# A minibinder against molybdopterin synthase

The starting design is a 64-residue minibinder that lays one face of its β-sheet against the catalytic subunit of molybdopterin synthase from Actinomycetota. All structures here are computed, and every effect on binding is judged from them rather than measured.

Target sequence: MTRSAWISTEAIDLAAMLTSVDRPTHGAVASFVGQVRDHDPEAAGEVVALRYTCHPDAGRFIEEVVARTVAEHDSAGETDVSATHRIGDLDVGDLALVVVVGSAHRDLAFTLCRAVVEAIKHELPVWKQQFEVDGSHVWSGMSC

Starting binder: RVIPLELVSERVTLKMKAFPELDGSFYLAFMIRDRRGRTELLVGAASTADAARAEARRVFRRAQ

Predicted structure:
Amino acid sequence: MTRSAWISTEAIDLAAMLTSVDRPTHGAVASFVGQVRDHDPEAAGEVVALRYTCHPDAGRFIEEVVARTVAEHDSAGETDVSATHRIGDLDVGDLALVVVVGSAHRDLAFTLCRAVVEAIKHELPVWKQQFEVDGSHVWSGMSC
Amino acid sequence: RVIPLELVSERVTLKMKAFPELDGSFYLAFMIRDRRGRTELLVGAASTADAARAEARRVFRRAQ
């Protein structure tokens, strides 16, 4: 079973990630696709771009977070999981976080996909700087 | 085992996360928000969890 988790410095290839968790035995694939949007509750105005920065060892953190979350929800090792967070400069519409889960059963696919997304949002040392149309910016990503 | 901490006053909110390093120390991230909604991200380091929390309190006091 696949357990791939990494930090992306280039555009995320969603189709490749969906294929990576596809097996003849899987009846379900669940995905979360987090993309940059032009509005954010923490920004005063319209958001035109994002910059994600991270801890130098963020790759280790995402591997550990995903491995622990999978162990908590799929002790039998019956799922395939692929997860990545992009860093660097992103435009509106770019993909920032993608999690895909393949499973024989849809309930497990959904449950694990959600759990991985939540764990990443709380435990991955990645921060976003949102640039607004007036040239100002705001930091976010410290929710918990 | 990320360690979170939040400190709030009438003037600012500080959120810290302390991320464990392989050597047992912590990488610290502080996000400070003032009453006008302006934010600042600061980073730091601490040798222990208690030192991380103490550093958060020092940063919080300075932000007043």

At the center, binder residues F19, Y27, A29 and L41 gather around target W127. On one side, binder K15, K17, M31 and T39 meet the target's C-terminal stretch, from V138 to S143. On the other, binder E21 hydrogen-bonds to target H55, and binder L22 rests on target R60. Binder V2 touches target E123, and binder R33 forms a salt bridge with target E42.

Each design is made from the parent, the best binder so far, and mutated positions always belong to the binder.

## Along the target's C-terminal tail

My guess from the prediction is that K to G at position 17 greatly weakens binding. In the parent, this strand 2 lysine hydrogen-bonds to the backbone of target H122 and S143 and lies against target M142. The glycine design cannot be placed reliably on the target. Glycine has no side chain to span those sites and tends to loosen a strand, and either effect could contribute. The parent stays.

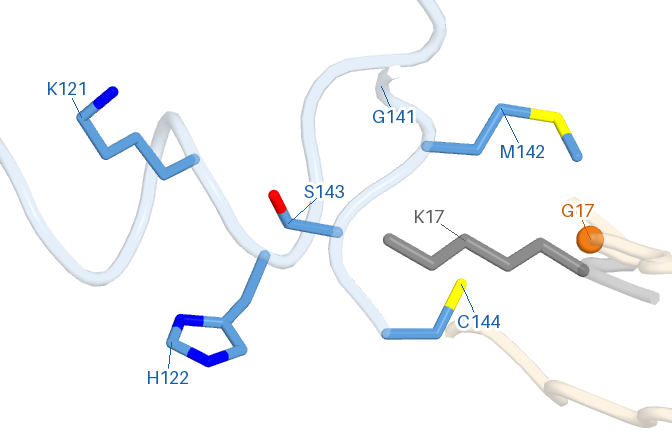
K to G at position 17, with the old side chain in gray, the new residue in orange, and target residues including H122, M142 and S143 in blue. These views use one predicted model apiece and draw its polar contacts as dashes; the description keeps to bonds found in a majority of the models.

The next design combines K to R at positions 15 and 17, R to H at position 33 and T to R at position 39. Per the model, binding moves downward from the parent. Both parent lysines touch target M142, R33 pairs with target E42, and T39 sits against target V138 and W139. No dependable pose emerges for the variant. A shorter, mostly neutral histidine would probably give up the salt bridge, but the four mutations cannot be separated, and none is kept.

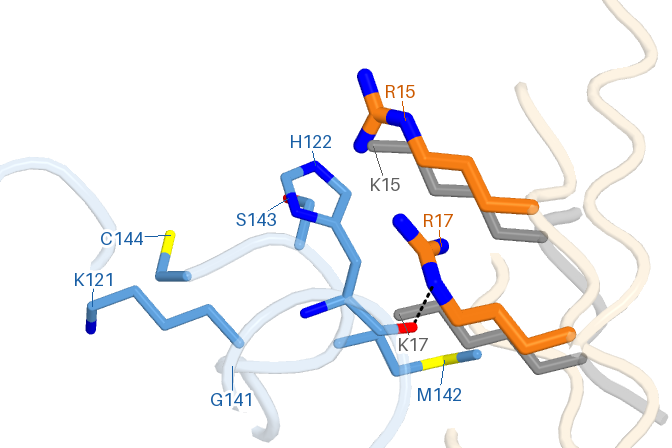
K to R at positions 15 and 17, near target H122, M142, S143 and C144.

With V to M at position 2, K to Q at position 15, K to R at position 17 and M to D at position 31 in place, the binder is predicted to bind worse. The parent's V2 touches target E123, its two lysines meet the tail, and its M31 lies across target W139, S140 and M142. The new contacts are too uncertain to read. Putting a charged aspartate against that largely nonpolar patch is one plausible cost among several. The starting design remains the parent.

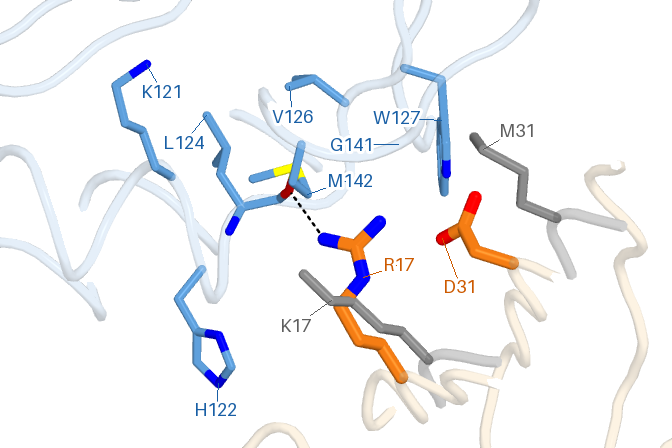
K to R at position 17 and M to D at position 31, with target H122, W127 and M142.

## Around target W127

Predicted binding improves after V to F at position 43. The valine, on strand 4, makes no consistent contact with the target, whereas the phenylalanine reaches target W127. The larger ring likely extends the nonpolar cluster that already surrounds this tryptophan. This design becomes the parent.

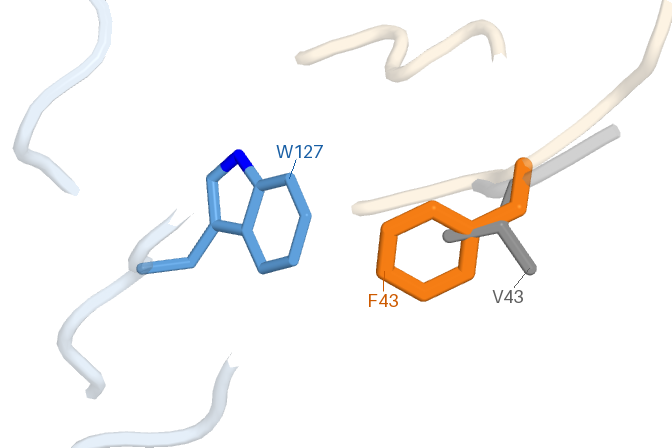
V to F at position 43, beside target W127.

Were the binder to take on K to R at position 17, E to M at position 21, L to P at position 22 and T to S at position 39, the expected result would be weaker binding. Binder R17 keeps the hydrogen bond to the backbone of target H122 but trades the one to S143 for one to M142. Binder M21 rests on target F61, giving up the glutamate's hydrogen bond to target H55 and the salt bridge it makes with target R60 in this parent.

Binder P22 still touches target R60, and S39 keeps the bond to the backbone of target W139 without threonine's packing. Binder K15 also loses contact with target M142. Any of these shifts could matter, and the parent is retained.

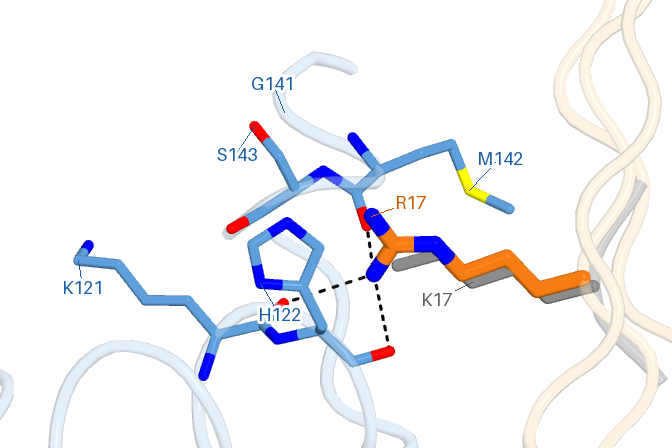
K to R at position 17, with target H122, M142 and S143.

With the parent as the baseline, combining R to P at position 1, F to L at position 19, Y to K at position 27 and L to H at position 41 sharply lowers predicted affinity. In the parent, R1 sits near the like-charged target R68, while F19, Y27 and L41 all touch target W127. Binder F19 also contacts target F61 and the run from E123 to P125. The variant has no trustworthy placement, plausibly because so much of the nonpolar center becomes smaller or more polar at once. It is set aside.

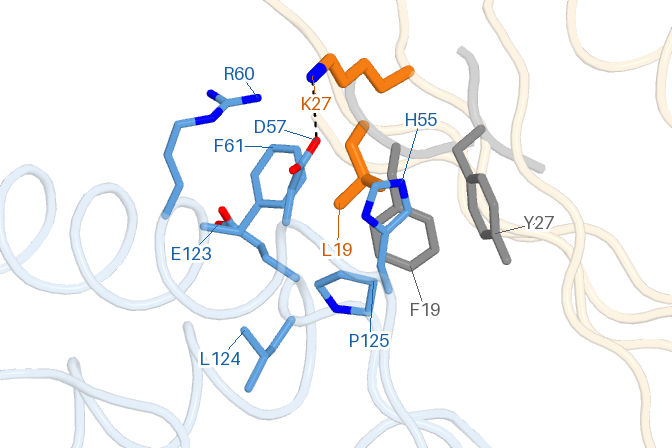
F to L at position 19 and Y to K at position 27, with target H55, F61 and P125.

Going by the computed result, my guess is that F to Y at position 43 weakens binding severely. Both rings lie against target W127, so the contacts do not explain the drop. The added hydroxyl may end up shielded from water without a hydrogen-bond partner, though that is only an inference. Binder F43 stays.

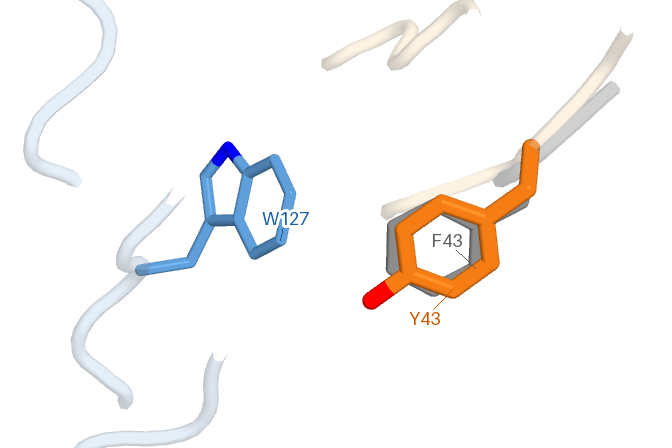
F to Y at position 43, beside target W127.

Per the model, Y to N at position 27 moves binding far below the parent's. The strand 3 tyrosine rests against target H55 and W127, and with asparagine the model finds no convincing complex. A short, polar amide probably cannot replace the broad face that a ring offers these two aromatic side chains. The mutation is dropped.

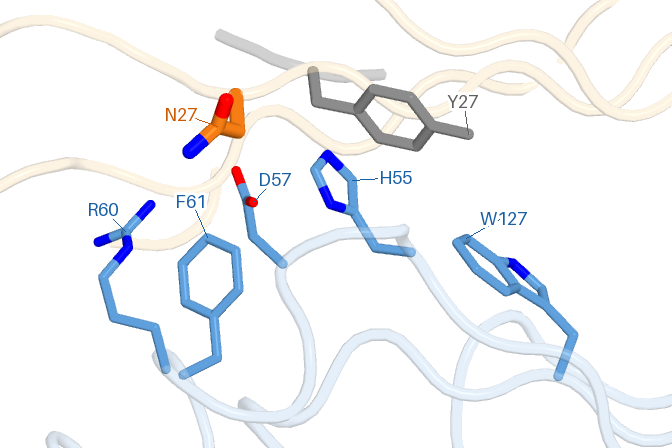
Y to N at position 27, with target H55, F61 and W127.

With L to Y at position 41 in place, the modelled binder binds far worse. The parent's leucine, on strand 4, contacts target W127 and W139, while the variant's position on the target is unresolved. A longer, rigid side chain with a polar tip may fit poorly where leucine meets both tryptophans. Leucine is retained.

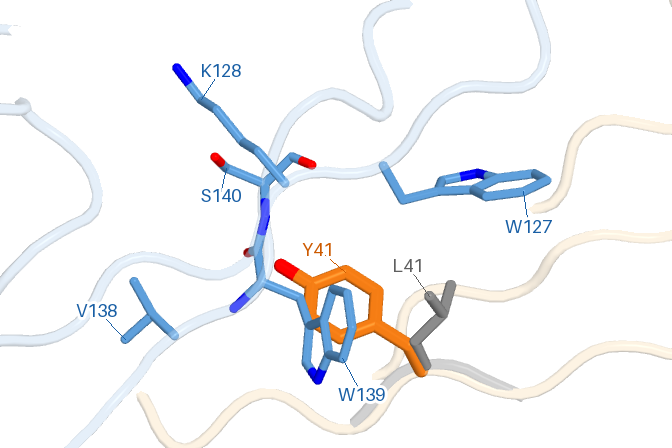
L to Y at position 41, laid onto the parent's pose, with target W127, V138 and W139.

## The sheet face and its edges

Computed binding deteriorates greatly after R to D at position 1, F to I at position 19, Y to H at position 27 and E to P at position 40. No reliable pose shows whether aspartate benefits from the nearby target R68. The mutations alter two rings that contact target W127, and although binder E40 only grazes target W139, proline there could distort strand 4. The cause is not isolated, and the parent stands.

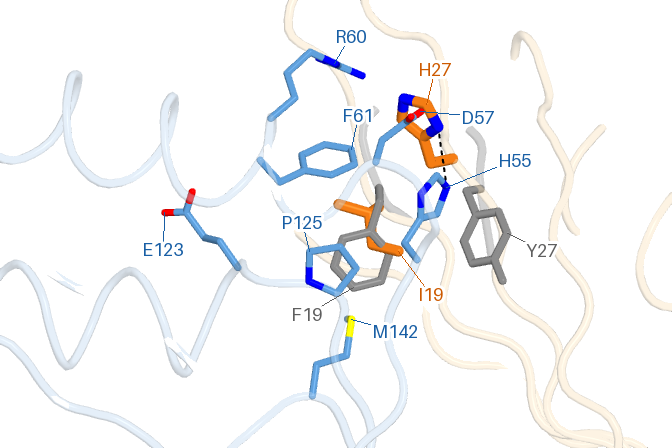
F to I at position 19 and Y to H at position 27, with target H55, F61 and P125.

Were the binder to adopt K to L at position 15, F to W at position 19, L to D at position 22 and E to I at position 40, the predicted result would be a large loss of binding. In the parent, K15 touches target M142, L22 touches target R60, and E40 brushes target W139. Tryptophan might overfill the space that binder F19 occupies between target F61, P125 and W127, but without a credible pose this remains conjecture. None of these mutations carries forward.

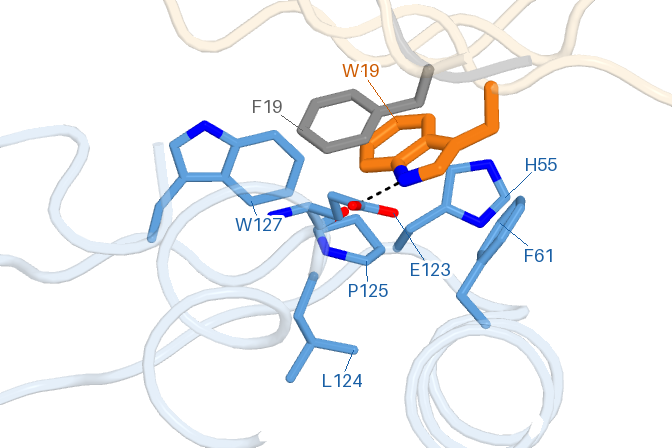
F to W at position 19, with target F61, P125 and W127.

Against the parent, the set of K to E at position 17, F to V at position 19, A to F at position 29 and M to I at position 31 steeply lowers expected affinity. The complex is too uncertain to inspect, so the clues come from the parent. Glutamate cannot donate lysine's hydrogen bonds to the target backbone, valine offers target F61 and P125 less surface, and phenylalanine may crowd target W127 where alanine fits. Isoleucine at least keeps position 31 nonpolar. The parent is unchanged.

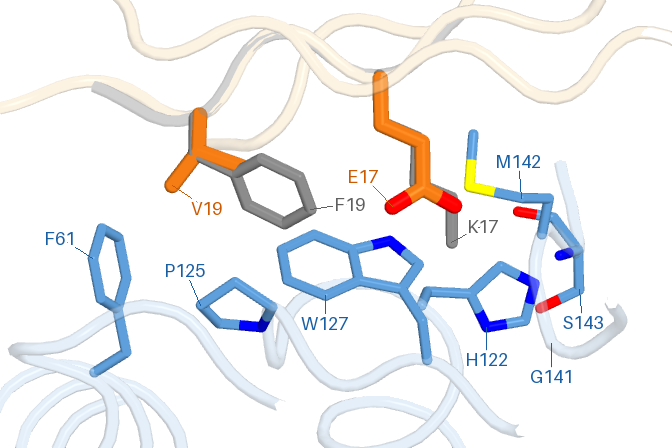
F to V at position 19 and K to E at position 17, laid onto the parent's pose, with target F61, H122, W127 and S143.

My reading of the prediction is that M to F at position 16, R to H at position 33, L to Y at position 41 and F to T at position 43 together weaken binding greatly. The binder sits differently here. Its Y41 lies against target C54, H55 and P56 instead of the two tryptophans, and its T43 only skims target H55 and D57. Binder H33 loses the salt bridge to target E42, and position 16 swaps a faint contact with target M142 for one with W127. Disrupted strand 4 packing may underlie the shift. The design is not kept.

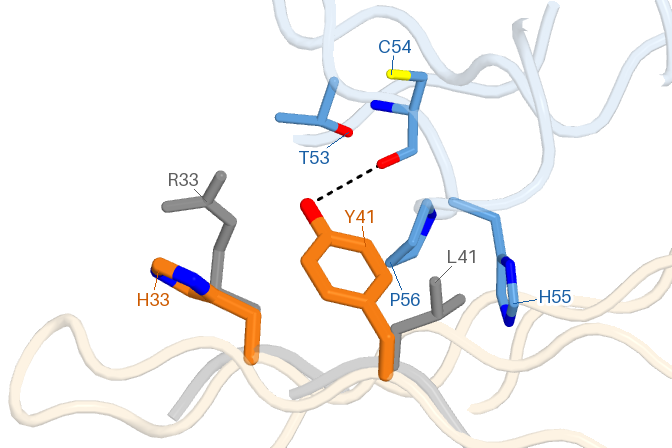
L to Y at position 41 and R to H at position 33, with the parent laid onto the new pose beside target C54, H55 and P56.

Per the model, binding moves upward with L to E at position 5, F to Y at position 19, Y to F at position 27 and M to I at position 31. Position 5 has no lasting target contact before or after. Binder Y19 keeps target F61, P125 and W127 but no longer lies against E123 and L124. Binder F27 still meets target H55 and W127, suggesting that this contact needs no hydroxyl, and I31 covers target W139, S140 and M142 as methionine does. The contacts do not account for the gain, and no single mutation can be credited. All four pass into the new parent.

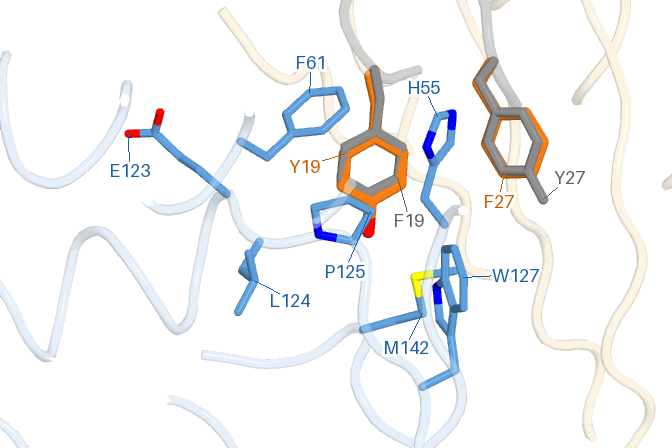
F to Y at position 19 and Y to F at position 27, with target H55, F61, P125 and W127.

With E to K at position 6 in place, the binder is predicted to bind better. Neither residue at this strand 1 position makes steady contact with the target. Elsewhere, however, binder P4 and K15 now touch target C144, and K15 gains a hydrogen bond to the backbone of target M142. The effect seems indirect, perhaps because the charge reversal helps the target's tail settle against the sheet. This design becomes the parent.

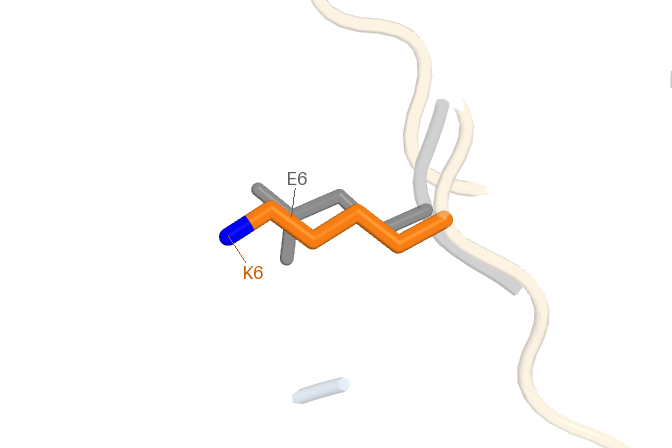
E to K at position 6, with no target residue close enough to be drawn.

Modelled binding remains comparable after T to S at position 39. Serine keeps the hydrogen bond to the backbone of target W139 but loses threonine's packing against V138 and W139. Meanwhile, binder R33 gains a hydrogen bond to the backbone of target W139. Threonine's methyl group either contributes little or is compensated for, which hints that the earlier loss involving this mutation comes from its companions. The parent keeps T39.

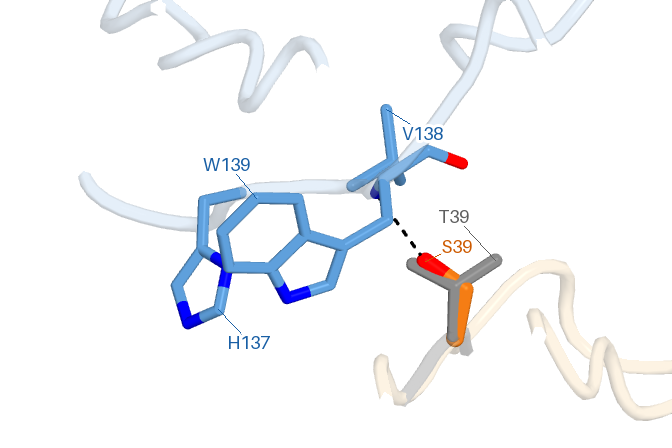
T to S at position 39, with target H137, V138 and W139.

## The whole interface

The best design carries L to E at position 5, E to K at position 6, F to Y at position 19, Y to F at position 27, M to I at position 31 and V to F at position 43. It is predicted to bind far better than the starting design, and its interface is modelled with confidence.

Best binder: RVIPEKLVSERVTLKMKAYPELDGSFFLAFIIRDRRGRTELLFGAASTADAARAEARRVFRRAQ

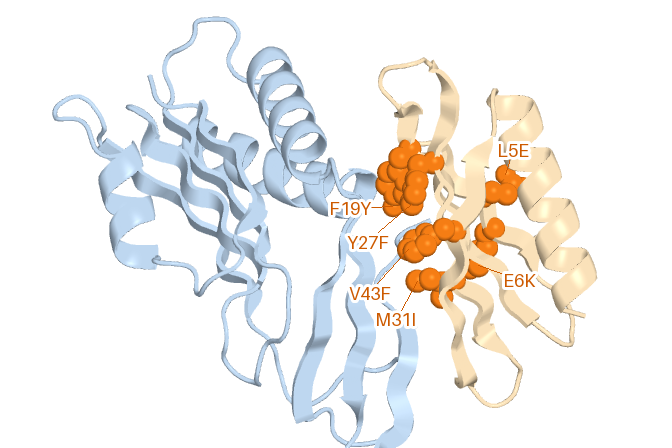
The whole complex, with the target in pale blue, the binder in pale orange and the side chains that differ from the start as orange spheres.

The predictions favor a closely fitted, largely nonpolar sheet face around target W127. On the binder, that means F or Y at positions 19 and 27, leucine at 41 and phenylalanine at 43. Single mutations argue against asparagine at 27 and tyrosine at 41 or 43. A small residue at 29 and M or I at 31 also appear suitable, though that evidence comes only from combined mutations.

Around this center, the predictions favor hydrogen bonds to the target backbone: from lysine at binder position 17 to target H122 and S143, from lysine at 15 to target M142, and from threonine or serine at 39 to target W139. Lysine is preferred to glutamate at binder position 6, even without direct contact. They disfavor glycine at 17 and, less certainly, charges in the nonpolar center, proline within strand 4, and removal of the polar contacts made by binder E21 and R33.